Engineer: How does a binder cover a surface where exposed hydrocarbon lies among polar and positively charged side chains? The target is a bacterial ArsR/SmtB family metalloregulator transcription factor.

Target sequence: MSTVTKTRPPAADATAGTDETGDDTAAIAKALGHPARIQIVRLLLEKQSCFGCDMVDEVKLAQSTVSEHLRILKSAGIITGEIERPRVCYSLNAASLVPLAALLNAVFDKDSRGELSGSICCPPSNADPAQP

Starting 90-residue minibinder: SMSLKEFDEKFAYLFQKLKAKDEAGLKLSDYDELEKLKKQAIKAHDKLVKAYPNDHDGHHLAMMYDFMIIEFDDALDRLREKRRRLKANN

Structure prediction before any mutation:
């Protein structure tokens, strides 16, 4: 029961995590790291919401494969689903993307100030491990 | 064999049972029942797809079952995490 074979991969462990920005960022990036899942996100951006069967037609993958991609995106919190009988309506959850957006914005902000490249690579850290 | 209406009614029953437990706050004692309900959802999904492989309404209903099965898995995962936390407090 307490073995590492319980297999809490860091990404799965962090899927719902709002504990640390870094953990949420990695989980979101991992969930987006597939061409089909990016295509699903683009579809939802275009359509605001989309029924599962319409996604199957657009992605041109087997229904079971689309369902697995939806599971991954939903488990990461990137999409939400709502039953609108006789269908499931999926939509993006923008709040889930905030940690990834913060990382990207930090990169863009530094770039806008001309600070992405410097003359010193990997300078020594000022951190002092000798402190109590 | 079941009609599409009967599959839809079974979906509603299973989904209602899941949502009621989730809203009441999942307890470790719910684990076995949730697993049994999930197995019923999977069996119904498989029968539905086999019985209505080319039916437009059947496809929509199958996707609803897929969604519900994902919801069952999420609930079971939350209970596994709760159980793990209780063991770590020993």
């Amino acid at each position: 029961m307490s073995t590492v074979t319980k297999t809490r991969p860091p990404a799965a462990d962090a899927t719902a995590g709002t504990d640390e920005t870094g953990d949420d960022t990695a989980a979101i990036a991992k969930a987006l790291g597939h061409p089909a899942r990016i295509q699903i996100v683009r579809l939802l951006l275009e359509k605001q919401s989309c029924f599962g069967c319409d996604m199957v037609d657009e992605v041109k993958l087997a229904q079971s494969t689309v369902s697995e991609h939806l599971r991954i995106l939903k488990s990461a919190g990137i999409i939400t689903g709502e039953i609108e009988r006789p269908r499931v309506c999926y939509s993006l959850n923008a709040a889930s993307l905030v940690p990834l957006a913060a990382l990207l914005n930090a990169v863009f902000d530094k770039d806008s100030r001309g600070e992405l490249s410097g003359s010193i690579c990997c300078p020594p850290s000022n951190a002092d491990p000798a402190q109590p | 064999s079941m009609s599409l209406k009967e599959f839809d009614e079974k979906f509603a029953y299973l989904f209602q049972k899941l949502k009621a437990k989730d809203e009441a706050g999942l307890k470790l004692s719910d684990y076995d029942e949730l697993e049994k309900l999930k197995k019923q959802a999977i069996k119904a999904h498989d029968k539905l797809v086999k019985a209505y492989p080319n039916d437009h309404d059947g496809h929509h209903l199958a996707m609803m079952y897929d969604f519900m099965i994902i919801e069952f898995d999420d609930a079971l995962d939350r209970l596994r995490e709760k159980r793990r936390r209780l063991k770590a407090n020993n």

Analyst: It has to pay for the water it displaces with complementary shape and chemistry. All structures and outcomes here come from computation, not experiment. Each round is compared with the parent, the best design so far.

Engineer: Rate F67N, in binder helix 3: helps, hurts or neutral?

Analyst: It hurts predicted binding. F67 lies against target K74, G81, I83, V88 and Y90, whereas the variant cannot be placed reliably. Small, polar asparagine probably cannot cover that broad patch.

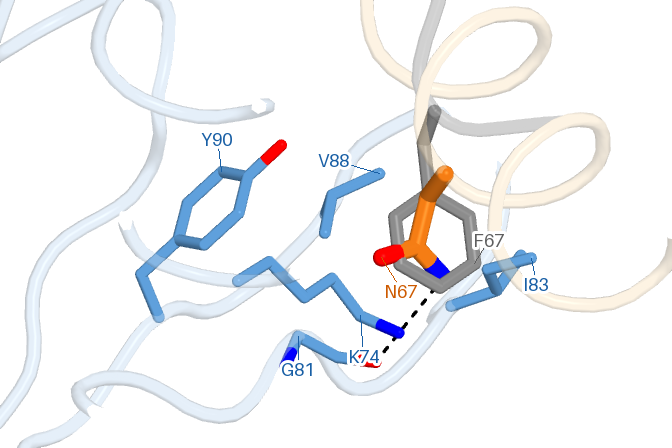
F67N, with the old side chain gray, the new orange, and target K74, G81, I83, V88 and Y90 blue. Throughout, dashed lines are the polar contacts of just the one model drawn; only those that persist from model to model count as bonds in the text.

Engineer: Is M64F with R84K, both in helix 3, better, worse or the same?

Analyst: Worse, as modelled. M64 nestles against target I83 and R85 through V88, while binder R84 has no lasting contact. No convincing complex emerges. A rigid ring may fit less well than flexible methionine, though the mutations are not separated.

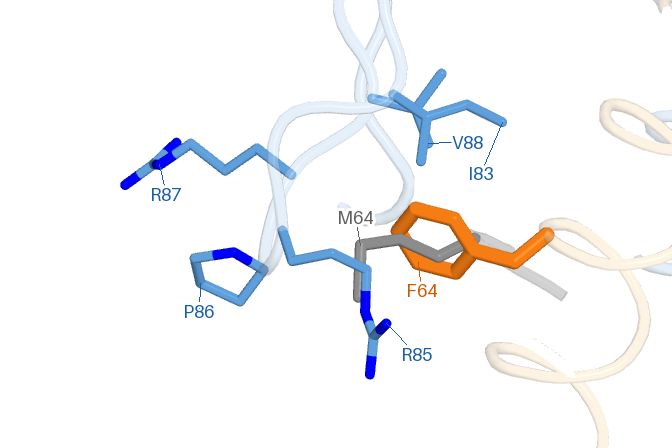
M64F beside target I83 and R85 through V88.

Engineer: Is I70K, in helix 3, likely to gain or lose affinity?

Analyst: It is predicted to lose a great deal. I70 rests on target R71 and K74, and with lysine the docking becomes uncertain. Repulsion between positive charges is the likely cause.

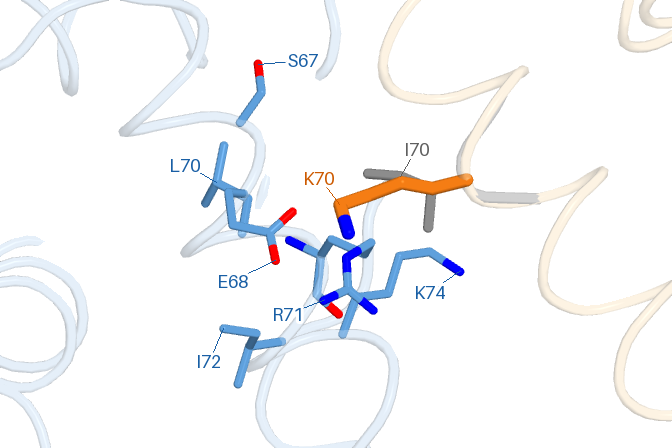
I70K laid onto the parent's pose, near target S67, R71 and K74.

Engineer: How does L61R, in helix 3, compare with the parent?

Analyst: It probably matches it, so the parent stays. L61 grazes target P86, and arginine meets it more fully. Binder D74 gains a salt bridge to target K74, but binder D8 loses its bridge to target R85, and M64 loses contact with target R87. These changes may cancel.

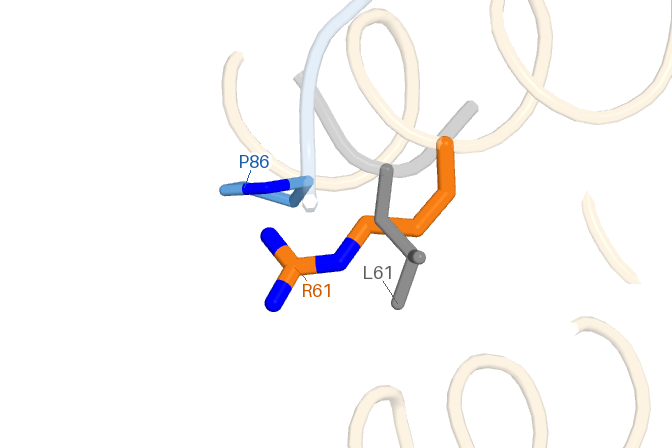
L61R beside target P86.

Engineer: Does M64E push affinity up or down?

Analyst: Down, by prediction. Methionine's contacts around the target's R85 loop give way to an unresolved binding mode. Partly burying a carboxylate probably costs more than nearby arginines repay.

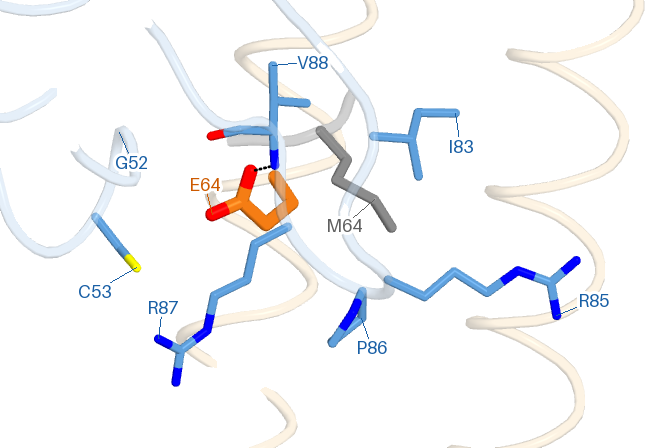
M64E among target G52, C53, I83 and R85 through V88.

Engineer: Would E81L, late in helix 3, strengthen the grip?

Analyst: No, predicted binding stays roughly where it was. The binder shifts, but neither side chain holds a steady target contact. The parent stays.

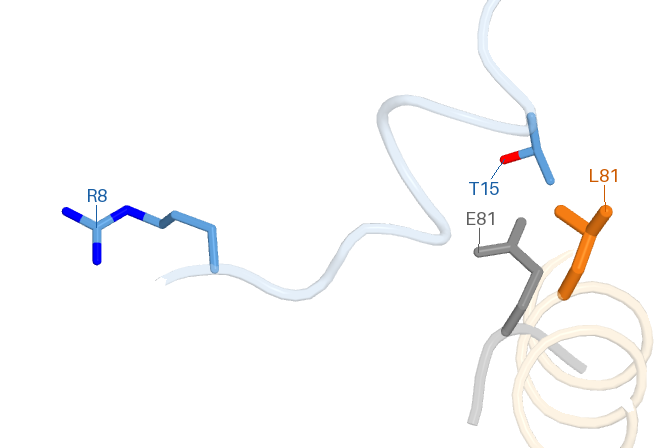
E81L with target R8 and T15.

Engineer: Rate R84P, farther along that helix.

Analyst: Neutral in the model, and not kept. Neither residue engages the target. Proline disrupts helices, but perhaps matters little so near the chain's end.

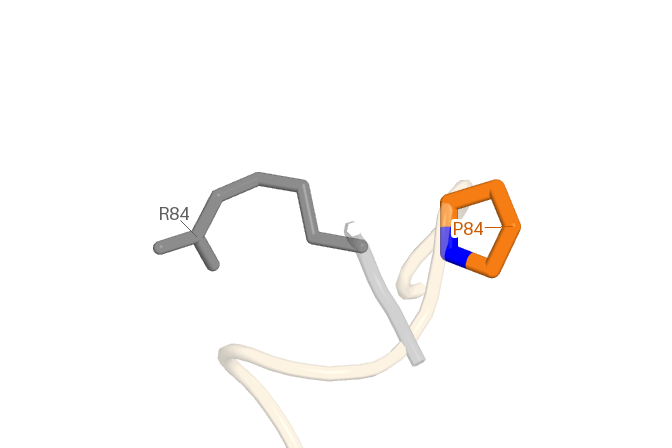
R84P, with the parent laid onto the new pose and no target residue close enough to draw.

Engineer: Is I70D better, worse or the same?

Analyst: Far better in predicted binding, and it becomes the parent. Isoleucine only leans on target R71 and K74, while aspartate keeps the R71 contact and forms a salt bridge with K74. The binder repositions, and its D66 gains a hydrogen bond to target Q63. Charge complementarity would explain both this result and lysine's.

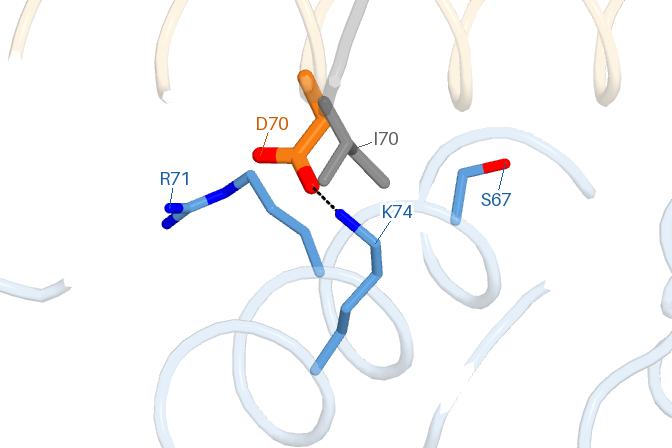
I70D with target S67, R71 and K74.

Engineer: Assess R78P, in helix 3: affinity gained or lost?

Analyst: A large loss is expected. R78 has no persistent target partner, yet the variant has no dependable placement. Lost side-chain contacts cannot explain that. Proline lacks a backbone NH and may break the helix, here closer to the binding residues than at position 84.

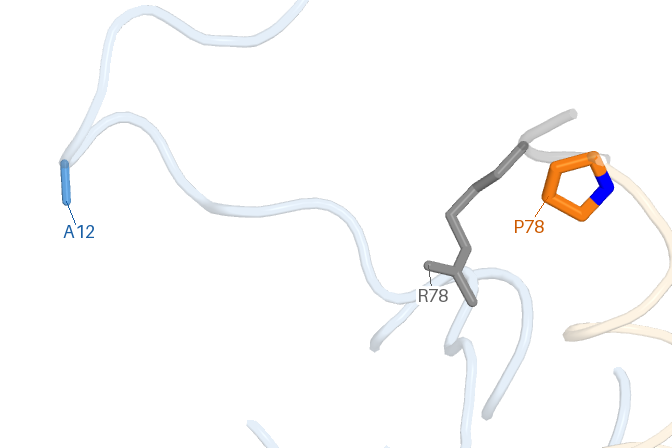
R78P with target A12.

Engineer: Evaluate M63N, also in helix 3.

Analyst: It probably underperforms the parent by a wide margin. M63 fits against target G52, C53, V56 and Q63, and asparagine yields no trustworthy arrangement. It seems too short and polar to fill that space.

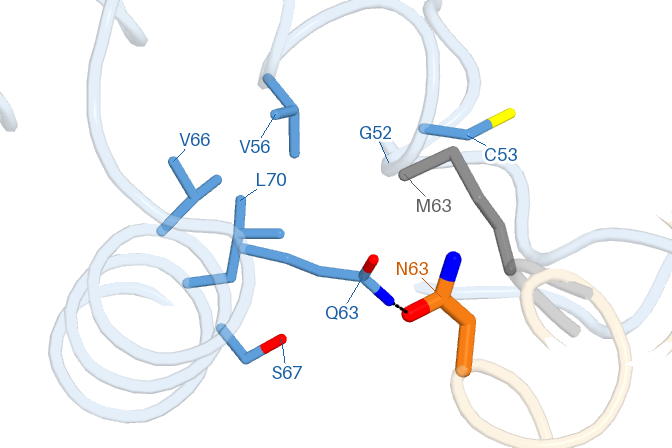
M63N near target G52, C53, V56 and Q63.

Engineer: Does F11R, in helix 1, move affinity up or down?

Analyst: Sharply down, as computed. F11 covers target I83, whereas the arginine variant finds no clear fit. A charged group is presumably a poor cover for that hydrocarbon.

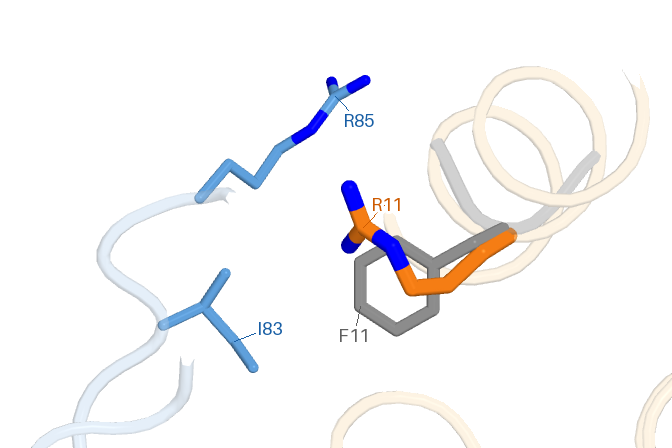
F11R laid onto the parent's pose, beside target I83 and R85.

Engineer: Would H60N, early in helix 3, strengthen the grip?

Analyst: Yes, it strengthens predicted binding and is carried forward. Asparagine touches target C53 and R87 as histidine does, and binder H59 now reaches target Q63. The smaller side chain may let this end of the helix settle better.

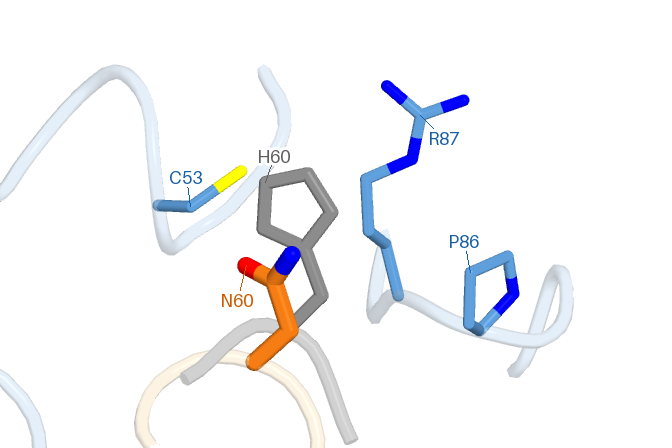
H60N with target C53, P86 and R87.

Engineer: Rate F15R in helix 1 together with R85G in the binder's helix 3.

Analyst: The pair hurts in the model. R15 still touches target I83, as F15 does, and binder position 85 has no stable contact either way. The binder shifts, so its F67 gains target Y90 while its E71 loses the salt bridge to target K74. Charge beside I83 or a helix loosened by glycine could be responsible.

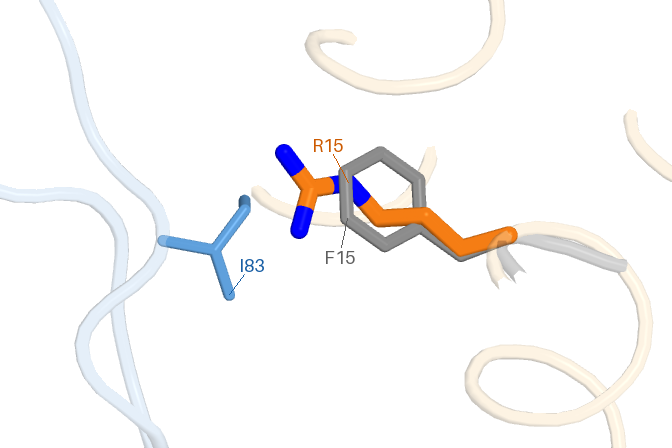
F15R beside target I83, with the parent laid onto the new pose.

Engineer: Is A62I with M64E, both in helix 3, better, worse or the same?

Analyst: Worse, by prediction. Isoleucine only brushes target Q63, like alanine. E64 retains methionine's neighbours and adds a salt bridge to target R85. Since M64E also loses alone, the cost of stripping water from glutamate probably outweighs that bridge.

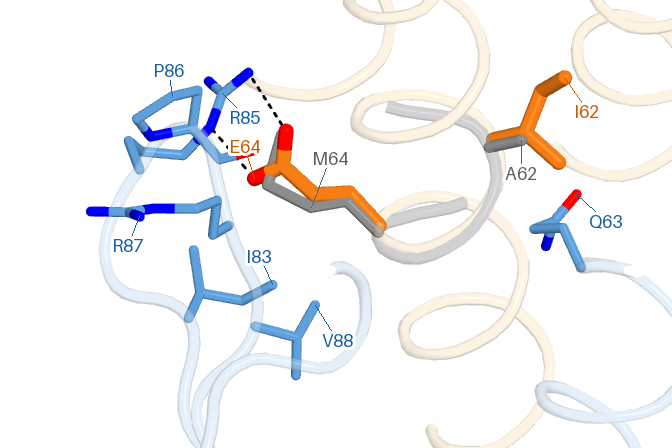
M64E and A62I with target Q63, I83 and R85 through V88.

Engineer: Is E35K, in helix 2, likely to gain or lose affinity?

Analyst: Likely neither, as computed affinity holds. Neither residue has a regular target contact, which may be why reversing the charge matters little. The parent stays.

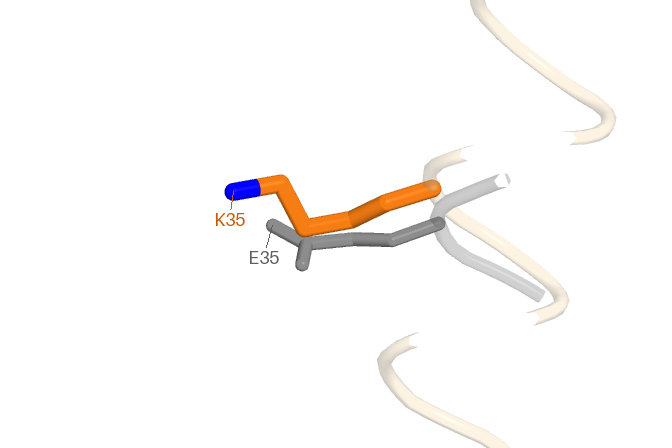
E35K, with no target residue close enough to draw.

Engineer: Evaluate L61I with A62T, in helix 3.

Analyst: The pair probably outperforms the parent, and both are kept. Position 61 still skims target P86, but T62 sits against target Q63, which alanine scarcely reaches. Binder A12 also gains contact with target R85. Threonine's small polar side chain may suit glutamine, though neither mutation can take the credit alone.

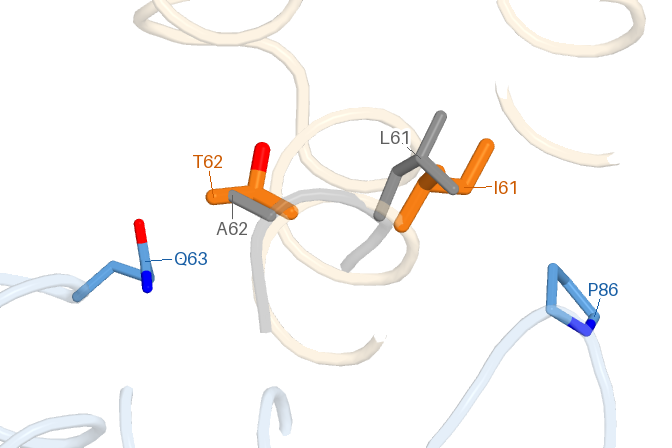
A62T and L61I with target Q63 and P86.

Engineer: Which design ranks highest overall?

Analyst: The one carrying H60N, L61I, A62T and I70D. It ranks far above the start, with a confidently predicted interface.

Its sequence: SMSLKEFDEKFAYLFQKLKAKDEAGLKLSDYDELEKLKKQAIKAHDKLVKAYPNDHDGHNITMMYDFMIDEFDDALDRLREKRRRLKANN

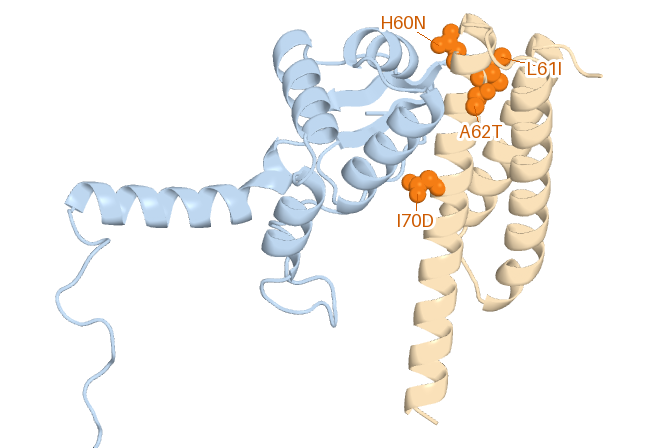
The final complex, with the target pale blue, the binder pale orange and side chains that differ from the start as orange spheres.

Engineer: What does this target want from a binder?

Analyst: The predictions favor a hydrophobic core with polar and acidic edges. On binder helix 3, M63 covers the patch around target V56, flexible M64 follows target I83 and R85 through V88, and aromatic F67 spans target K74, I83 and V88. F11 and F15 close over target I83 from helix 1.

Around that core, they favor binder D70 and E71 facing target K74, D8 facing target R85, and D66 hydrogen bonding to target Q63 and S67. Compact N60 and the I61 and T62 pair suit the start of helix 3. They disfavor polar or charged replacements in the core, even with a new salt bridge, as well as positive charge at binder position 70, proline in the helix near the binding residues, and possibly a ring at position 64.